The target is an F420-dependent oxidoreductase of the PPOX class (family TIGR03618) from an Actinomycetes bacterium, possibly one domain of the protein. The site is a stretch of strands and loops, with hydrophobic side chains near its middle and charged ones around it.

Target sequence: MNHLDAIDPELFNNPFATLTTLGAGGDPQMTAVWFRVEDGKILISATARRRKVKNLMADPRCSLFIFHPTTGDYCVELRGTAQVVDDADYAIADLISPRYNADFRGFDSPTDRRMGIIVTPERVIVTDVRAH

Starting design, a 91-residue helical minibinder: SSFLDELLEMIKFLKERGFTFELTFKIILGIILYKVKDVDELEKYQDKLQKRLKKTKDPKERLRIMMLINIFAMAIAFRSGGDGGDSGEDD

Here is the predicted structure of the unmutated complex.
Amino acid sequence: MNHLDAIDPELFNNPFATLTTLGAGGDPQMTAVWFRVEDGKILISATARRRKVKNLMADPRCSLFIFHPTTGDYCVELRGTAQVVDDADYAIADLISPRYNADFRGFDSPTDRRMGIIVTPERVIVTDVRAH
Amino acid sequence: SSFLDELLEMIKFLKERGFTFELTFKIILGIILYKVKDVDELEKYQDKLQKRLKKTKDPKERLRIMMLINIFAMAIAFRSGGDGGDSGEDD
Repeated sequence: MNHLDAIDPELFNNPFATLTTLGAGGDPQMTAVWFRVEDGKILISATARRRKVKNLMADPRCSLFIFHPTTGDYCVELRGTAQVVDDADYAIADLISPRYNADFRGFDSPTDRRMGIIVTPERVIVTDVRAH
Repeated sequence: SSFLDELLEMIKFLKERGFTFELTFKIILGIILYKVKDVDELEKYQDKLQKRLKKTKDPKERLRIMMLINIFAMAIAFRSGGDGGDSGEDD
């Protein structure tokens, strides 16, 4: 099942999503991220030292929250789980970066370790009040 | 009234005056970044908003709270040294 099929595709024109990850004791971290929709999954790139990467390696549960880019009357929460993978060859990063006219290699120091975060949606919560 | 109450009322006011979602988002983000410098304080405000969201049933008020939670998420990314595609706080 592709959970993203229920979503207005214009939602994904927003360049940012809010990723929520769970720290010790279930303490949430909520930060803005770049993303790419790929084959019913959401791809995110982060370096291994980031708290969100450490959180997901300990507890894969997460959510992504996205507003429609032009109206505050439509938004979506995607609940799911994330797989964290080594992205030393920048394969996942290179899928994400073209939309942002960027290159993740330019952000990384020699000691950084680029990781891919692959979110599998399991539940979609749509808030749509555009007709009201 | 609290700082969060003032921000929620301002979001409502700007929408009533015909401001776009994008411009409203930028105005409120600017206020938050001006008034709050500490990532821990930003996270505390965001936690309060999450608790308030759980108690709120009105769909329009829920959207304003959700919008404000996301504006705080952007502020946290900014204060944590975000670099476009890799945001969040270092250990």

Nothing here is measured in a lab: every structure and outcome is computed. Each variant edits the incumbent, the best design so far, and is compared with it.

We begin with A73E. The binder's Ala73, in helix 4, rests against target Thr18 and Thr31. The variant is predicted to behave as a badly compromised binder, and it has no reliable pose. A larger, charged side chain probably cannot fit so close to the target's strands.

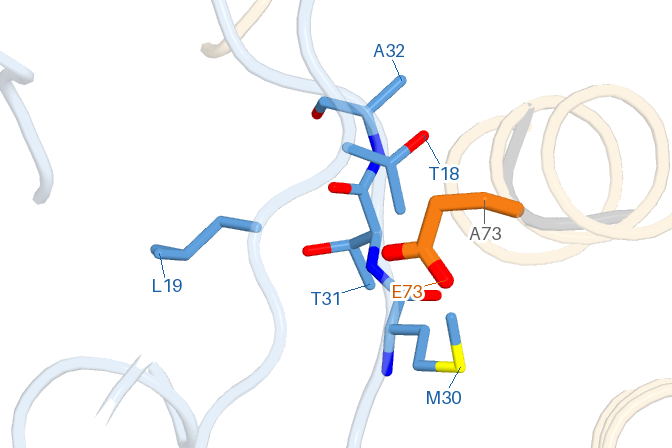
A73E laid onto the earlier pose near Thr18, Met30, Thr31 and Ala32, with the old side chain gray, the new one orange and target residues blue. Only one of the repeated predictions is pictured each time, with dashes for its possible hydrogen bonds; a bond that most other predictions lack is treated as absent in the text.

Leu63, also in helix 4, contacts target Asp73, Cys75, Thr127 and Val129. Should the binder carry L63I, its predicted affinity rises. Isoleucine keeps those partners and adds Phe67, Gly72 and Tyr74, suggesting that its branching suits this surface better. L63I joins the incumbent.

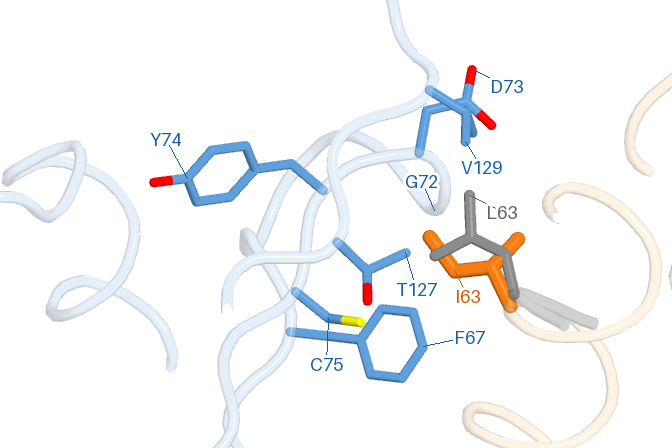
L63I with target Phe67, Asp73, Cys75, Thr127 and Val129.

M66R replaces a helix 4 methionine lying against target Phe65 and Phe67. Checked in silico, it looks like a major downgrade. Arginine keeps both contacts and forms a salt bridge with target Glu77, but the pose shifts and contacts with target Arg51, Val129 and Thr18 disappear. In this setting, the shift may cost more than the bridge earns.

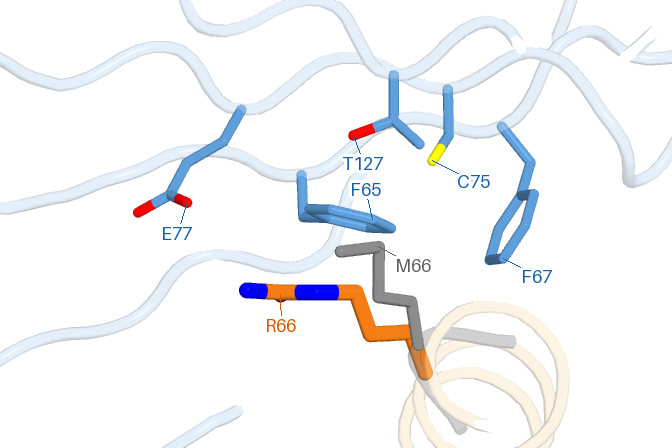
M66R with target Phe65, Phe67 and Glu77.

Gln50, in helix 3, leans on target Met30. When Q50L is introduced, predicted binding improves. The partner stays the same, but leucine is plausibly a better neighbor for methionine than a polar amide is. Q50L is carried forward.

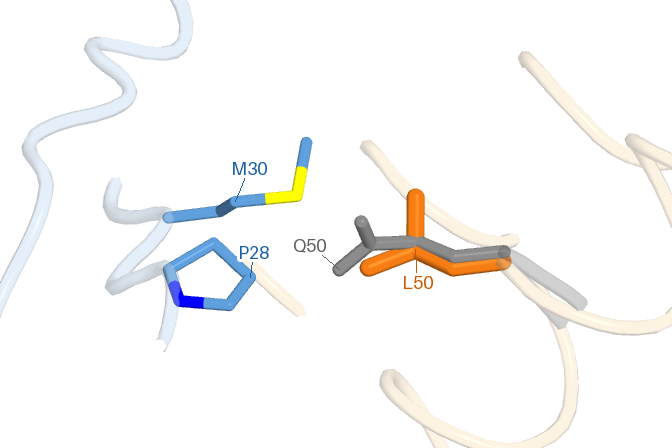
Q50L with target Pro28 and Met30.

Ile69 meets the same target methionine from helix 4. The I69F form is modelled as performing far worse than the incumbent. No dependable pose emerges, perhaps because the rigid ring needs more room than is available.

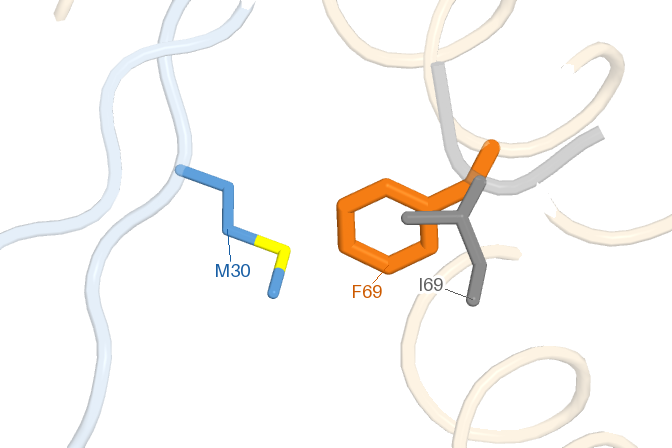
I69F with target Met30.

Q46L changes a helix 3 glutamine that touches target Met30 and hydrogen-bonds to its backbone. This variant is predicted to be a much poorer binder. Leucine still touches Met30, but its hydrogen bond is gone, as is a backbone bond between binder Ala73 and target Ala32. The branched side chain may nudge the binder out of position.

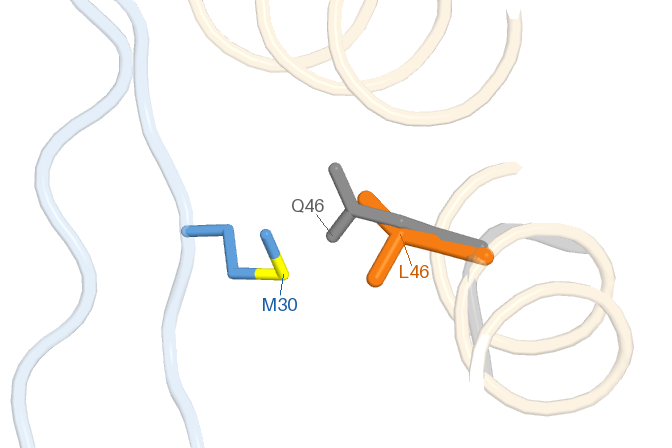
Q46L with target Met30.

Binder Ala73 has that bond to Ala32 as well as its contacts with Thr18 and Thr31. Should the binder carry A73M, its expected affinity falls sharply. Again there is no reliable pose. Since methionine is uncharged, size is the likely problem it shares with glutamate.

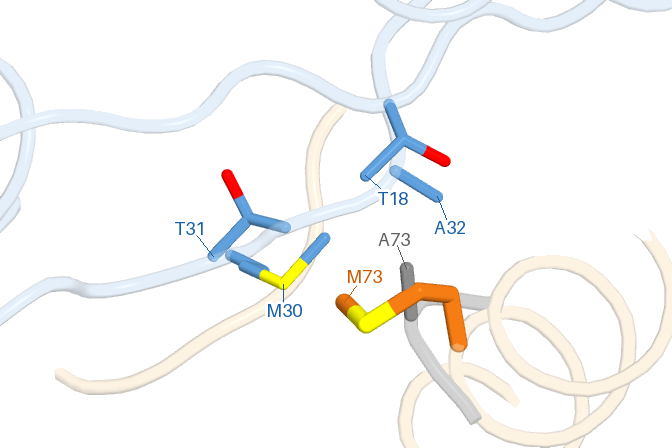
A73M with target Thr18, Met30, Thr31 and Ala32.

E43D shortens a helix 3 glutamate that forms a salt bridge with target Arg51. In the model, it looks like a downgrade. Aspartate makes no lasting contact, so it apparently has the charge but lacks the reach.

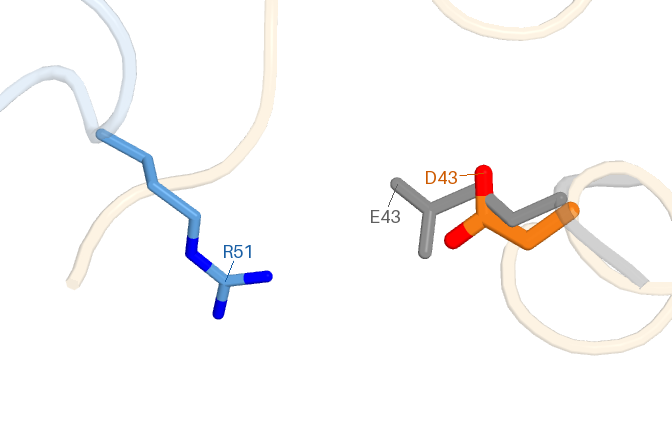
E43D with target Arg51.

Q46A returns to the glutamine bonded to target Met30. With this edit, predicted binding is essentially unchanged, and the incumbent stays. Alanine only grazes Met30, while binder Leu50 picks up target Pro28. The hydrogen bond thus seems dispensable, which points to leucine's shape as the trouble in Q46L.

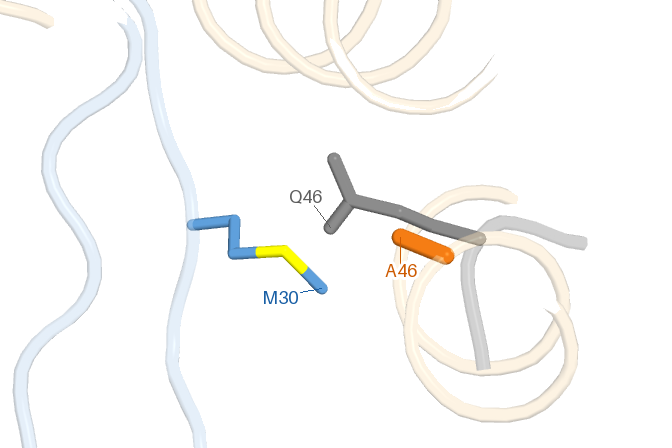
Q46A with target Met30.

Lys15, in helix 1, forms a salt bridge with target Asp73. The K15I form is predicted to perform far worse than the incumbent. Isoleucine only brushes Gly72 and Asp73, and the backbone bond to target Ala32 is lost. The charge pair probably helps anchor this edge of the interface.

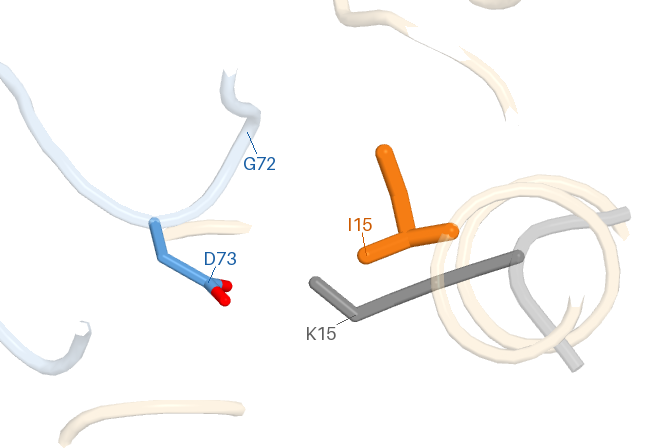
K15I with target Gly72 and Asp73.

Asp90, in the binder's tail, makes only glancing contact with target Arg49 and Arg50. Variant D90E behaves in the model as an equivalent binder and is set aside. Glutamate does bridge to Arg49, but an exposed ion pair on a flexible tail may be worth little.

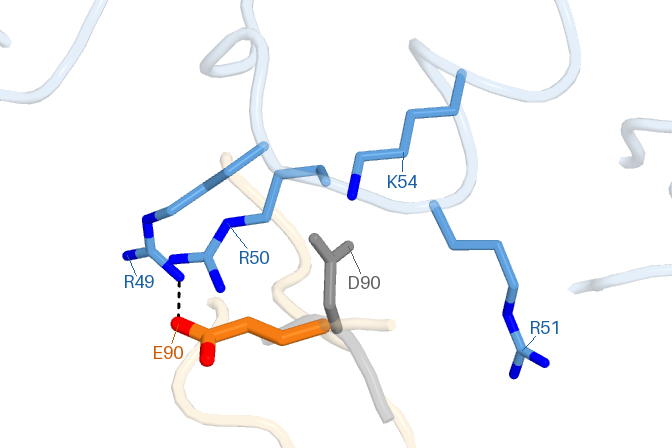
D90E with target Arg49, Arg50, Arg51 and Lys54.

Neighboring Glu89 skims the same two arginines. Should the binder carry E89A, its predicted affinity holds steady, so the incumbent remains. Alanine settles against target Phe104 instead, suggesting a tail that can relocate at little cost.

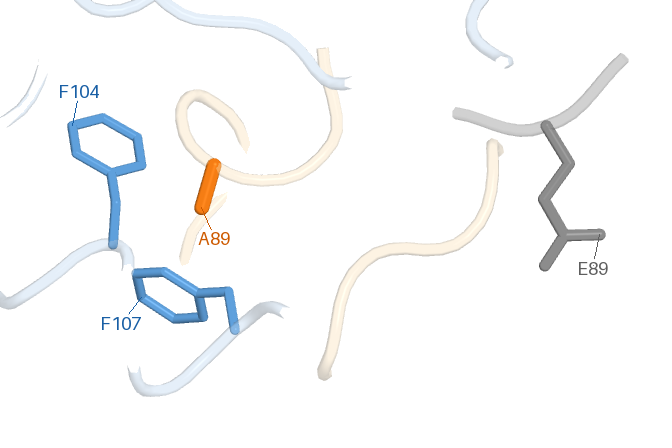
E89A with target Phe104 and Phe107, the old binder laid onto the new pose.

F21V/A73M/G85A makes three edits. Phe21, in helix 2, covers target Phe67 and the loop from Pro69 to Gly72; Ala73 sits against Thr18, Thr31 and Ala32; and Gly85, in the tail, lightly brushes Ala32 through Trp34. Computationally, the combination looks like a severe downgrade. Val21 keeps to the loop and loses Phe67, Met73 presses on Thr18, Met30 and Thr31, and Ala85 has no stable partner. Binder Leu50 and Ile69 both lose Met30. A73M alone could account for the result, so the other two edits cannot be judged.

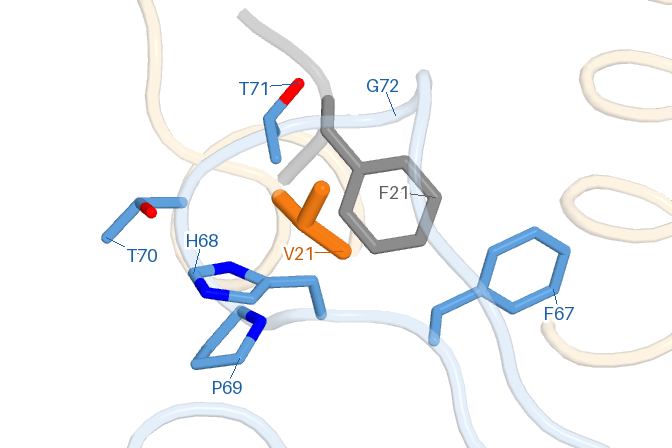
F21V with target Phe67 and the loop from His68 to Gly72.

D47Y/M66R pairs a change to helix 3's Asp47, which has no regular target contact, with a change to the methionine on target Phe65 and Phe67. When both are introduced, predicted binding improves, and both enter the incumbent. Arg66 again keeps the phenylalanines and bridges to Glu77, while Tyr47 finds no steady partner. The contacts do not explain the reversal from M66R alone. The background now also includes Leu50, and D47Y is untested by itself, so credit cannot be divided.

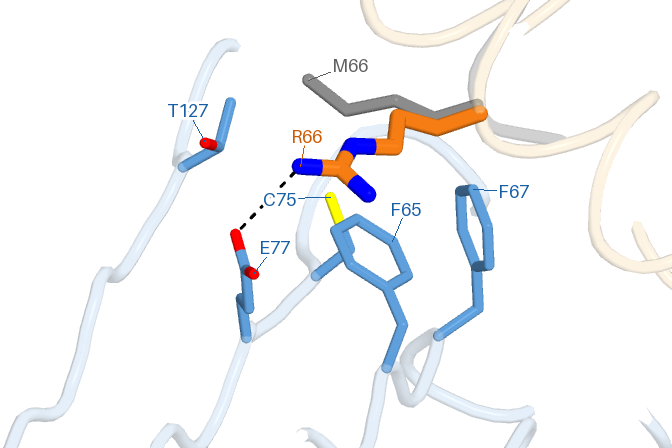
M66R with target Phe65, Phe67 and Glu77.

Ala77, in helix 4, scarcely reaches target Ala32. The A77K form is predicted to perform on a par with the incumbent and is not kept. Lysine lies against Phe16 and Ala32, but binder Ala73 loses its backbone bond and Ile69 loses Met30. Gains and losses may cancel.

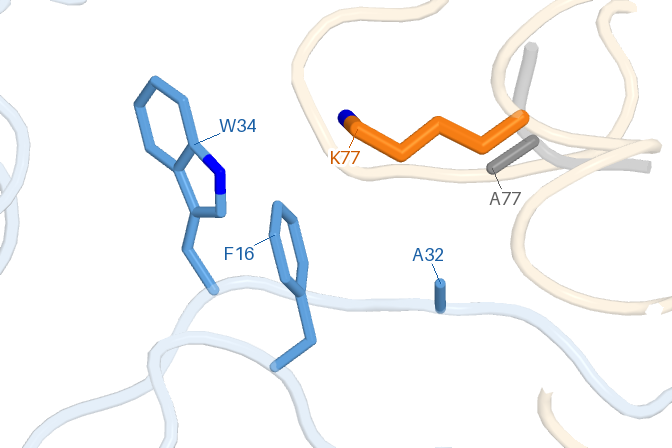
A77K with target Phe16, Ala32 and Trp34.

Gly84, in the tail, passes loosely by target Trp34, Phe104 and Phe107. Variant G84Y is modelled as an equivalent binder, leaving the incumbent in place. Tyrosine rests on Phe16 and Trp34, though ordering a flexible segment may offset that benefit.

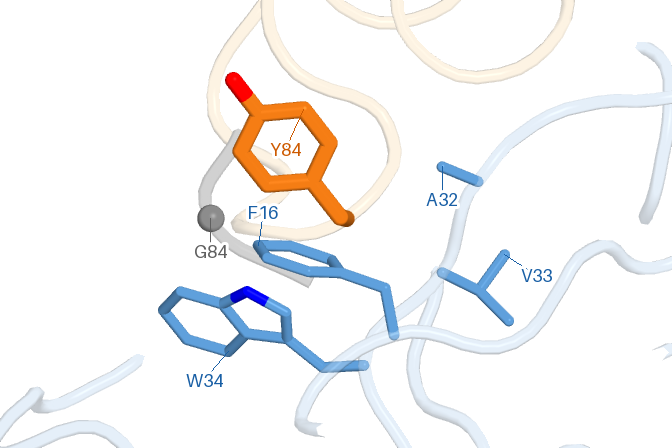
G84Y with target Phe16 and Trp34, the old binder laid onto the new pose.

K54D/N70S/S80Q changes helix 3's Lys54, which has no steady partner, and two helix 4 residues. Asn70 hydrogen-bonds to target Thr18 and the Phe65 backbone and touches Phe67, while Ser80 just grazes Arg50. Should the binder carry all three, its predicted affinity rises, and they are retained. Ser70 keeps only the Thr18 bond, Gln80 bonds to Arg50 through its own backbone, and Asp54 has no regular contact. Binder Tyr47 now lies on Pro28 and Met30 and bonds to the Pro28 backbone. A smaller residue at 70 may let the binder settle differently, but no edit is isolated.

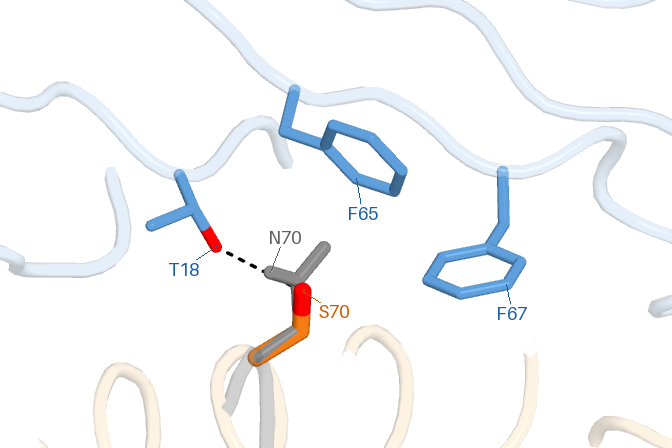
N70S with target Thr18, Phe65 and Phe67.

That variant is the overall best. It carries D47Y/Q50L/K54D/L63I/M66R/N70S/S80Q and is predicted to bind far better than the start, with a confidently modelled interface.

Final design: SSFLDELLEMIKFLKERGFTFELTFKIILGIILYKVKDVDELEKYQYKLLKRLDKTKDPKERIRIRMLISIFAMAIAFRQGGDGGDSGEDD

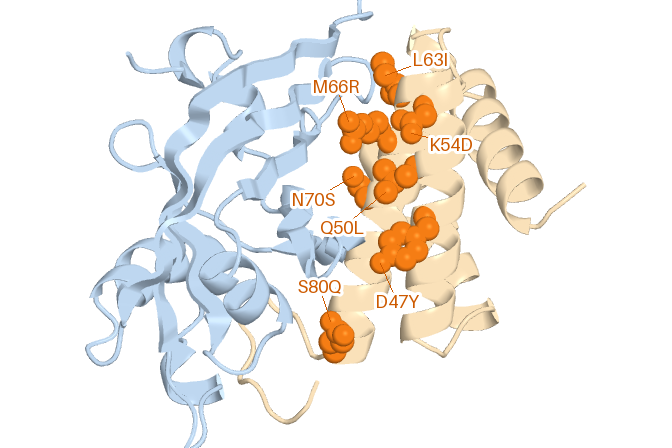
The final complex, target pale blue and binder pale orange, with side chains that differ from the start shown as orange spheres.

For this target, the predictions favor a snug helix 4 across the strands. It wants isoleucine at binder position 63, against target Thr127 and Val129, and a small residue at 73, against Thr18 and Thr31. Leucine at 50 suits target Met30, and lysine at 15 supplies the charge for target Asp73. Binder Phe21 and Met67 cover target Phe67, and Met74 covers Phe16 and Ala32, though none is tested alone. Tyr47, Arg66 reaching target Glu77, and Ser70 bonding to Thr18 are favored only within their combinations.

The predictions argue against bulk at 73, phenylalanine at 69, leucine at 46, a shortened acid at 43, loss of the lysine at 15, and arginine at 66 introduced by itself. Added contacts at 77 or along the tail bring no predicted gain.